Nanobody designs against a Haloarcula halobacterial output domain

The target was a halobacterial output domain-containing protein from Haloarcula, of which this sequence may be a single domain: MTPQPTVGEIVAITTIDSDPLLLVCHLHDDHVTGVLLADFPTELLRRLQASDPDTATRRQLAQALGRADDRMTFTVPHTDYALVERDSSRPNPFEGETD

The starting binder was a 114-residue nanobody: QVQLQESGGGLVQAGGSLRLSCAASGSISSISYGGWYRQAPGKQREFVAISIDEDNYYAGSVKGRFTISRDNAKNTVYLQMNSLEPEDTAVYYCNVKIDSVQYWGQGTQVTVSA

Predicted complex (target, then binder):
Amino acid sequence: MTPQPTVGEIVAITTIDSDPLLLVCHLHDDHVTGVLLADFPTELLRRLQASDPDTATRRQLAQALGRADDRMTFTVPHTDYALVERDSSRPNPFEGETD
Amino acid sequence: QVQLQESGGGLVQAGGSLRLSCAASGSISSISYGGWYRQAPGKQREFVAISIDEDNYYAGSVKGRFTISRDNAKNTVYLQMNSLEPEDTAVYYCNVKIDSVQYWGQGTQVTVSA
Repeated sequence: MTPQPTVGEIVAITTIDSDPLLLVCHLHDDHVTGVLLADFPTELLRRLQASDPDTATRRQLAQALGRADDRMTFTVPHTDYALVERDSSRPNPFEGETD
Repeated sequence: QVQLQESGGGLVQAGGSLRLSCAASGSISSISYGGWYRQAPGKQREFVAISIDEDNYYAGSVKGRFTISRDNAKNTVYLQMNSLEPEDTAVYYCNVKIDSVQYWGQGTQVTVSA
């Protein structure tokens, strides 16, 4: 069983030269759709740089982008990408908490 | 007119370390994102690491050994490569985005001997 990404995560497309990076906008049973990082509008990149780094904000941006311009989205089967590993420089405020 | 200068490659024994640098010059704004890719002989170019916003992302094969960083005052992206293995042998390419345009470096050879 291969873990699937969540909306707002970034994956590397392993079947295309140079492993282009894709921001996941939608999950489907047998594929994801998303926007290539190279095609990000400059405004979105600036919002990512300036915005709250939590996953909810990134998810909202990814969903809005996927709805705004279908011509910029790509369909990638779950077999054709790899998850990339995130290492945020900011501490998780809930690190060490359990309920 | 942006120019990228990569440096820091070379020959190193397994277990060693190298630090790659990629300096962008010209009349430029700050780097929006910057990253590193690599290509071994006979293989496709593959993702290594990228710095976006305040977050860093890594290929699973290098996480914990490689660290990406930026110095925005110098418009430079770095890749600290520790615990190098022969499998890390490749030409390493810098990739940056500045003002909606992507740029690629010429590549720097990294060779890790057993």

The target's site included a helical face with L37, A38, T42, L45, R46, L48 and Q49, strand residues I10 and L21, a loop at D17 to D19, and the stretch from V84 to F94. Numbering runs sequentially along each chain, without an antibody scheme. All structures and binding outcomes here were computed, and none was measured. Each design made one or more swaps in the template, the best binder so far, and was compared with it.

The first design combined E54Q, Y57K and S100L, and its affinity declined in silico. No reliable pose emerged. In the template's CDR2, E54 had paired with the target's R90 and Y57 had rested on its I10, V84 and R86, while CDR3's S100 only grazed its T42. Losing a charge pair and an aromatic ring may both have mattered.

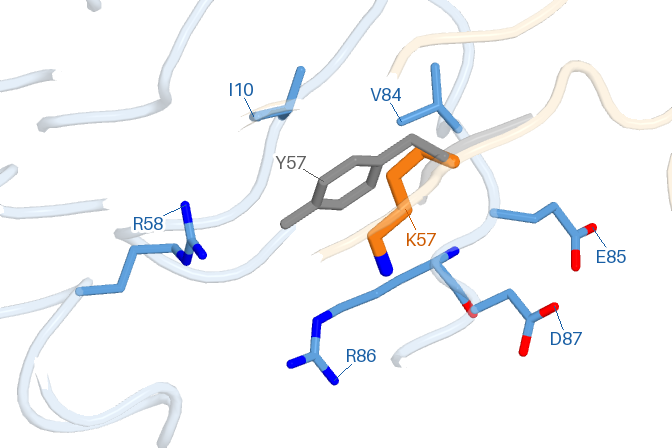
Y57K overlaid on the template's pose near target I10, V84 and R86, with the old side chain gray, the new one orange and target residues blue. Each close-up shows one of several predicted models, with close polar atoms joined by dashes; the text follows the consensus of the predictions, so the two can differ.

After S32L in CDR1, predicted affinity stood far above the template's. Serine had made no lasting contact, whereas leucine lay against the target's L45 and R46, probably burying exposed helix surface. The binder also gained salt bridges from D53 to target R90 and from D99 to target R46, though it lost one between its K63 and target E85. This design became the template.

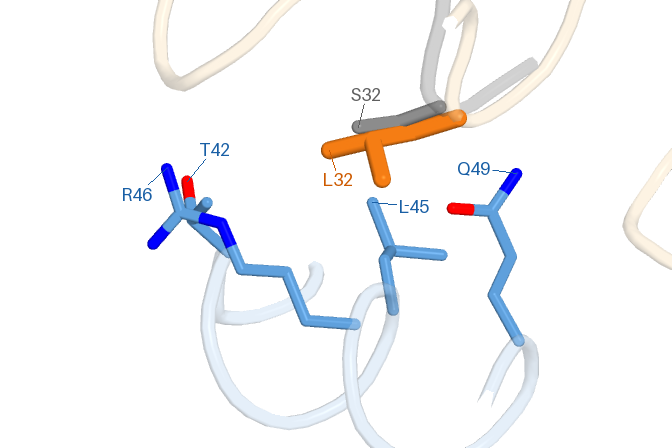
S32L beside target T42, L45, R46 and Q49.

Together, I50L, Y57E and D99Y sharply lowered predicted affinity and left no dependable pose. The binder's I50 had touched target L21, and its D99 had paired with target R46. The swaps removed that pair and put a charge in place of Y57's ring, but their shares of the loss could not be separated.

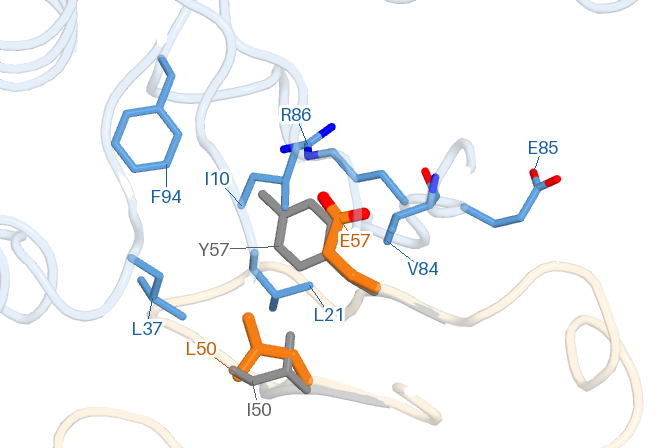
Y57E and I50L overlaid on the template's pose near target I10, L21, V84 and R86.

The L32K, D53S and S100I variant was predicted to bind far worse, and its pose was uncertain. Lysine brought a positive charge to where leucine had met the target's L45 and R46, and serine could not keep D53's salt bridge to target R90. S100 had had little contact to lose.

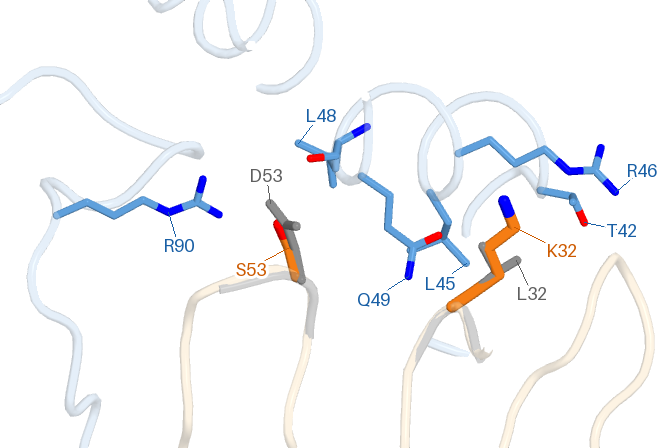
L32K and D53S overlaid on the template's pose near target L45, R46, Q49 and R90.

With L32R alone, computed affinity fell steeply, again without a credible pose. Arginine probably suited neither of leucine's partners, being too polar for the target's L45 and repelled by its R46.

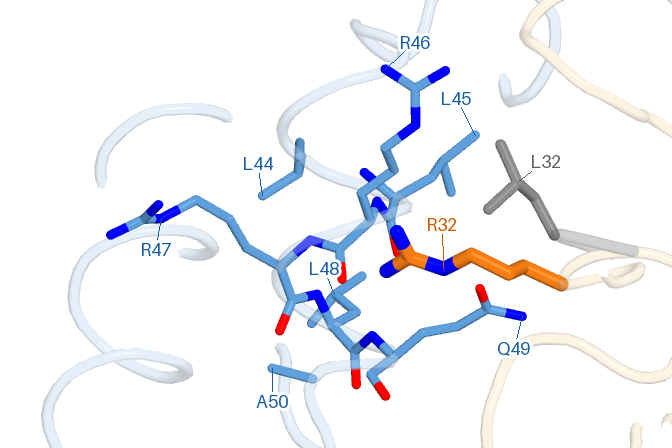
L32R overlaid on the template's pose near target L45, R46 and Q49.

After I52F, Y58D and K97E, predicted affinity stood far below the template's, with no settled pose. The binder's I52 had touched target L37 and its K97 had touched target L45. Its Y58 had formed a backbone hydrogen bond with target E85 and leaned on D87. Aspartate between those two acids was a plausible liability, although it was not isolated.

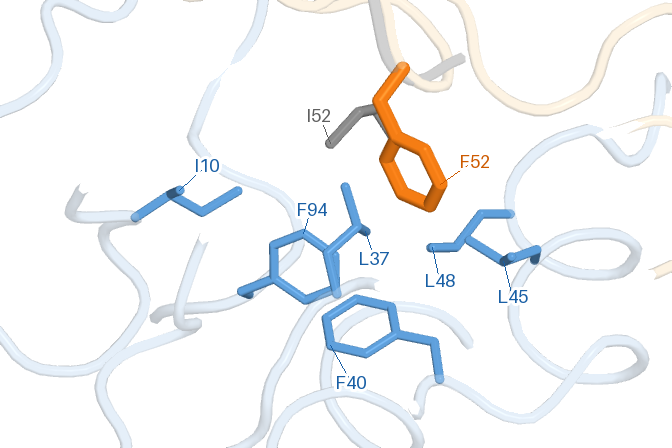
I52F overlaid on the template's pose near target L37, L45, L48 and F94.

On its own, Y57R greatly reduced predicted affinity, and the complex could not be placed with confidence. Tyrosine had covered the target's I10, V84 and R86. A flexible cation was likely a poor cover for two hydrophobic residues and another arginine.

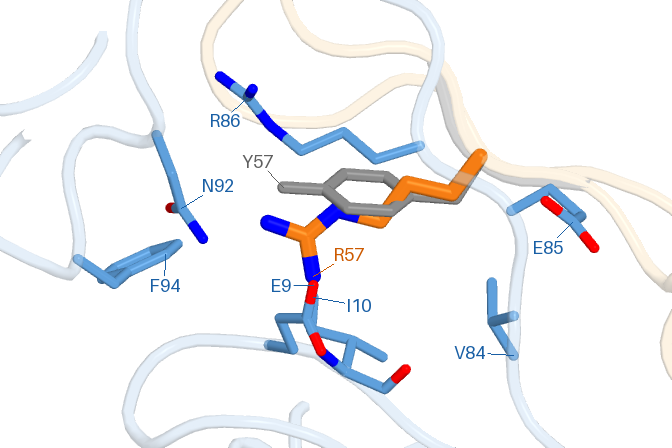
Y57R overlaid on the template's pose near target I10, V84 and R86.

The Y58E variant was modelled as binding far worse and had no reliable pose. Glutamate could in principle keep tyrosine's backbone bond to target E85, so the likelier trouble was its negative charge beside E85 and D87, perhaps along with the lost ring.

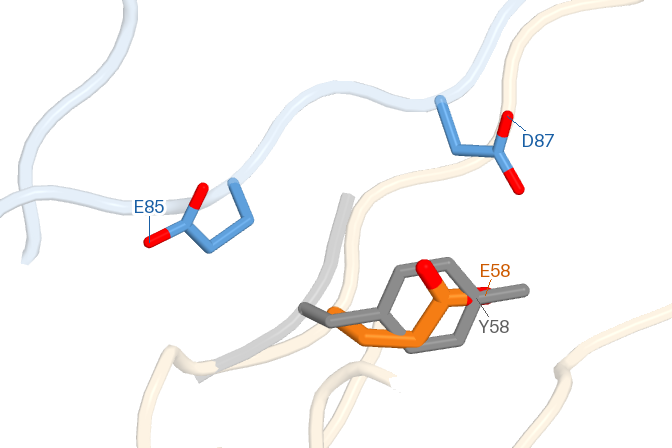
Y58E overlaid on the template's pose beside target E85 and D87.

With I52F, D53G and D55N in CDR2, affinity improved in silico. Where isoleucine had touched target L37, phenylalanine reached L45, L48, Q49, P93 and F94. Glycine gave up D53's salt bridge to target R90. N55 lost aspartate's salt bridges to target R86 and R90 but hydrogen-bonded to R86 and S88, and the binder's K63 paired with target E85 again. Wider hydrophobic contact may have offset the lost charges, though no swap could be credited individually. All three were carried into the template.

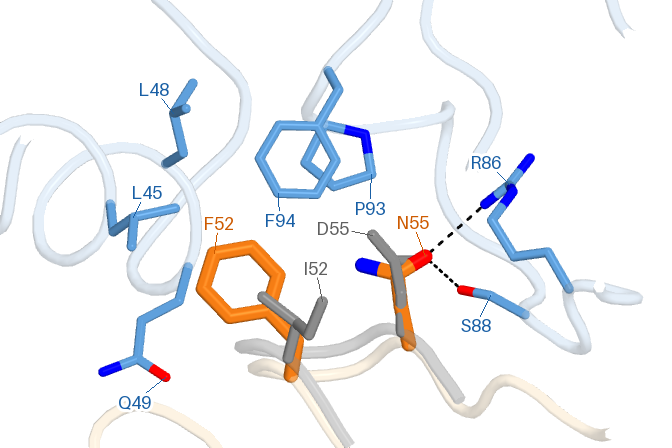
D55N and I52F among target L45, L48, R86, S88, P93 and F94.

After S100T, predicted affinity stood about level with the template's. Threonine settled against target T42, which serine had only brushed, but this small contact apparently added little. The template kept serine.

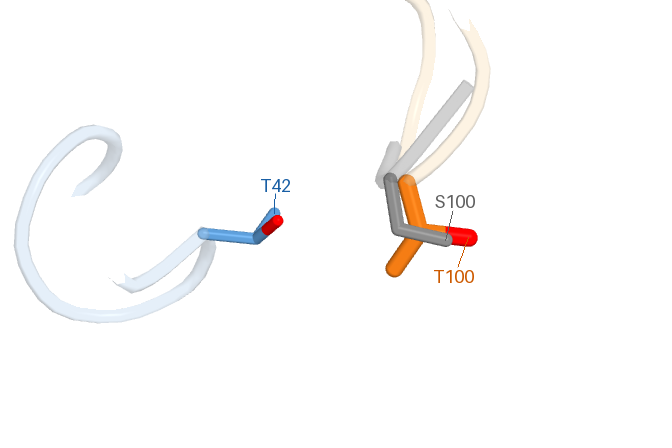
S100T beside target T42.

Y57L lowered predicted affinity by a wide margin. Leucine still touched the target's I10 and V84 but no longer reached R86, and the binder's F52 lost contact with target P93 and F94. Hydrophobicity alone thus seemed insufficient here, and tyrosine's long, flat side chain probably bridged the patch better.

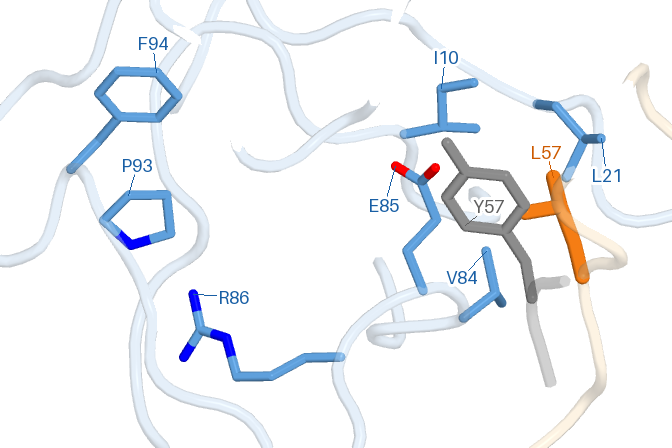
Y57L near target I10, V84, R86, P93 and F94.

The F52I, N55D and Q102E variant was predicted to bind better. I52 gave up phenylalanine's broad contacts and returned to target L37. D55 regained salt bridges to target R86 and R90, although the binder's E54 lost its own to R90. Position 102 in CDR3 only skimmed target A38, before and after. The restored charge pairs may have helped, but the swaps were not separated. This became the template, which now differed from the S32L design only by D53G and Q102E.

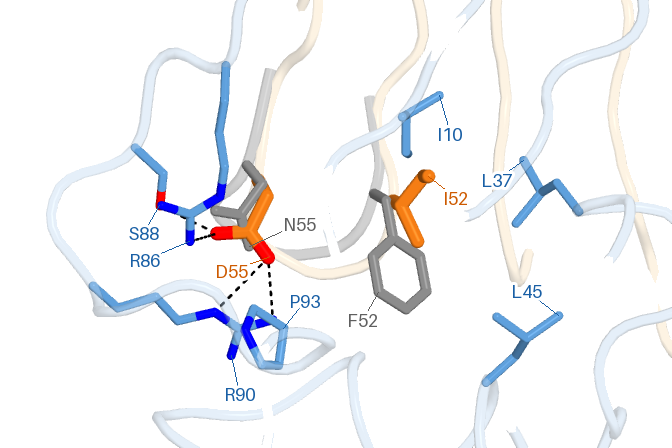
N55D and F52I near target L37, R86, S88 and R90.

With D55W, affinity declined sharply in silico. Aspartate had engaged the target's R86, S88 and R90, whereas tryptophan lay against the target's D52 and P53 instead. The binder's L32 and R70 also lost their hydrogen bonds to target Q49. The large ring apparently could not replace a small polar group in that cluster.

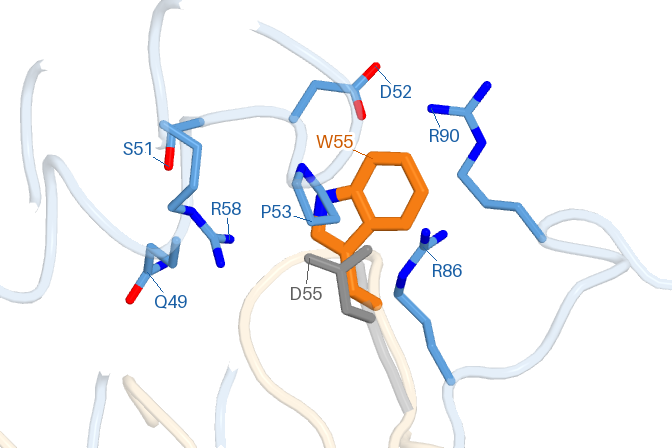
D55W with target D52, P53, R86 and R90.

After G53F, Y58L and S100L, predicted affinity stood below the template's. F53 added contacts that glycine had lacked or barely made, with target I10, L45 and L48. L58 kept tyrosine's contacts with target E85 and D87, and L100 touched target T42. However, the binder's D55 no longer nestled against target S88 and R90, and its L32 lost the bond to Q49. The extra bulk may have disturbed neighbouring contacts.

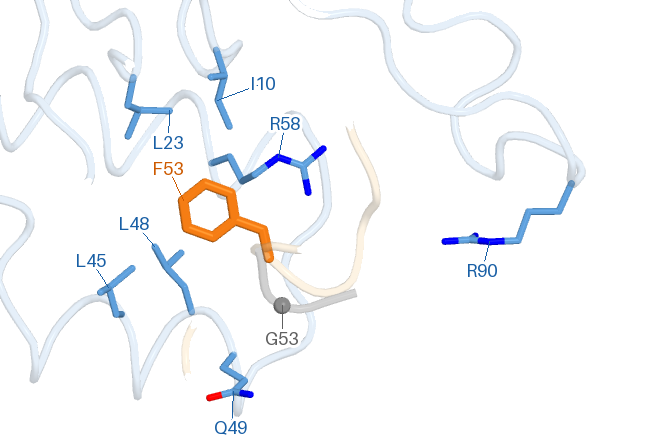
G53F near target I10, L45 and L48.

L32F, E54R and S100Q together cut predicted affinity heavily. F32 touched the same helix residues as leucine but lacked its backbone bond to target Q49. R54 left target R90, glutamate's neighbour, and paired with target D52, while Q100 remained marginal. The binder's D99 also lost its salt bridge to target R46. Either the larger ring or the charge reversal could have been responsible.

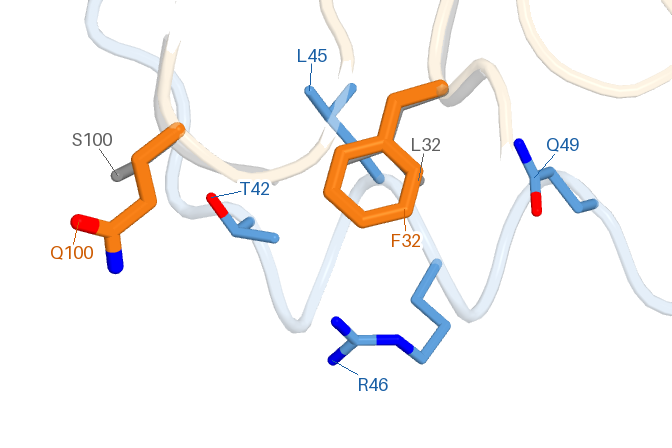
L32F and S100Q beside target T42, L45, R46 and Q49.

The D55K variant was expected to bind far worse, and no trustworthy pose was found. Aspartate had paired with the target's R86 and R90, so lysine probably turned attraction into repulsion.

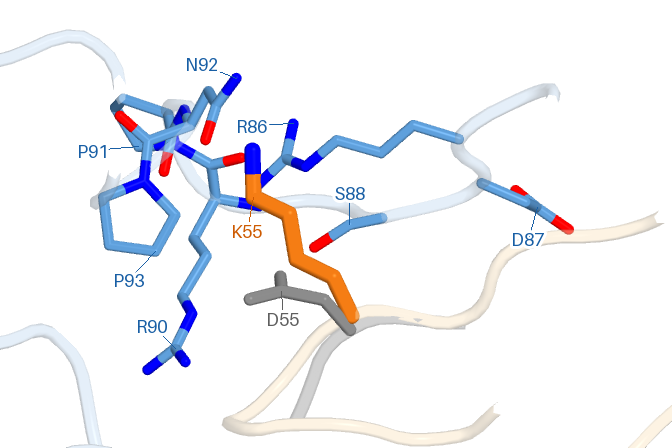
D55K overlaid on the template's pose near target R86, S88 and R90.

With L32T, G53D and E102Q, computed affinity dropped far below the template's. Threonine kept only T42 of leucine's four target partners. D53 touched target Q49 without recovering its earlier salt bridge, and Q102 rested on target A38. Since D53 and Q102 had both been present in the successful S32L design, the shortened side chain at 32 was the likeliest cause.

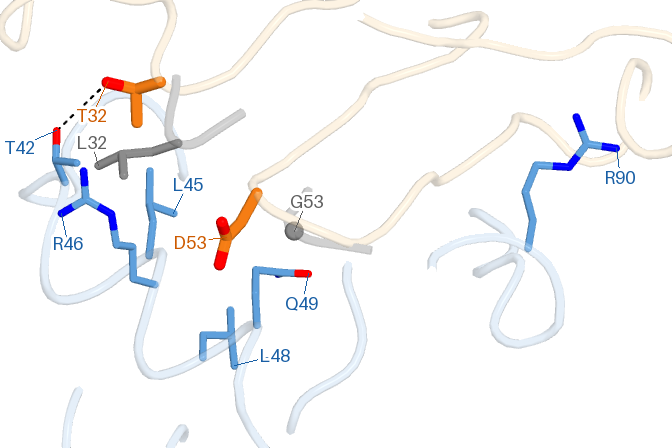
L32T and G53D near target T42, L45, R46 and Q49.

The best design overall came from the F52I, N55D and Q102E step and differed from the start by S32L, D53G and Q102E. It had a confidently modelled interface and was predicted to bind far better than the starting nanobody: QVQLQESGGGLVQAGGSLRLSCAASGSISSILYGGWYRQAPGKQREFVAISIGEDNYYAGSVKGRFTISRDNAKNTVYLQMNSLEPEDTAVYYCNVKIDSVEYWGQGTQVTVSA

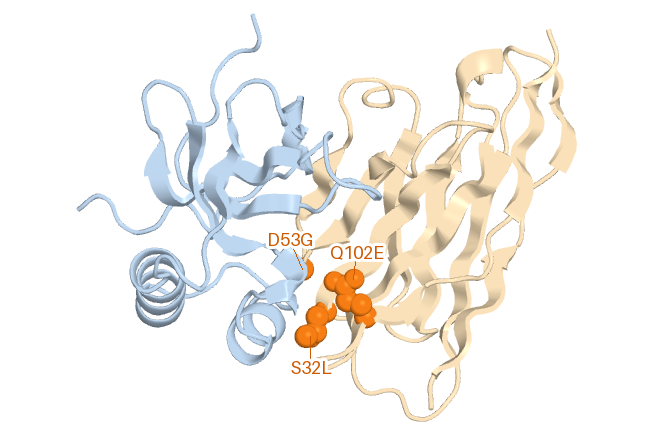
The final complex, with the target pale blue, the binder pale orange and side chains that differ from the start as orange spheres.

Overall, the predictions favored leucine at binder position 32 against the target's L45 and R46, the only gain traced to a single swap. They favored tyrosine at 57 across target I10, V84 and R86, and tyrosine at 58 beside target E85 and D87. Position 55 suited a small polar residue facing target R86, S88 and R90, with aspartate in the best design and asparagine tolerated. That design also kept D99 paired with target R46, and framework residues Q44, R45 and F47 against the target's D17 to D19 loop, though none of these was tested alone. Position 52 accepted isoleucine or phenylalanine, position 100 mattered little when given threonine, and the separate value of G53 and E102 remained unresolved. The predictions argued against positive charge at 32, 55 or 57, an acid at 58, tryptophan at 55 and leucine at 57, and added hydrophobic contact did not reliably help when neighbouring contacts were lost.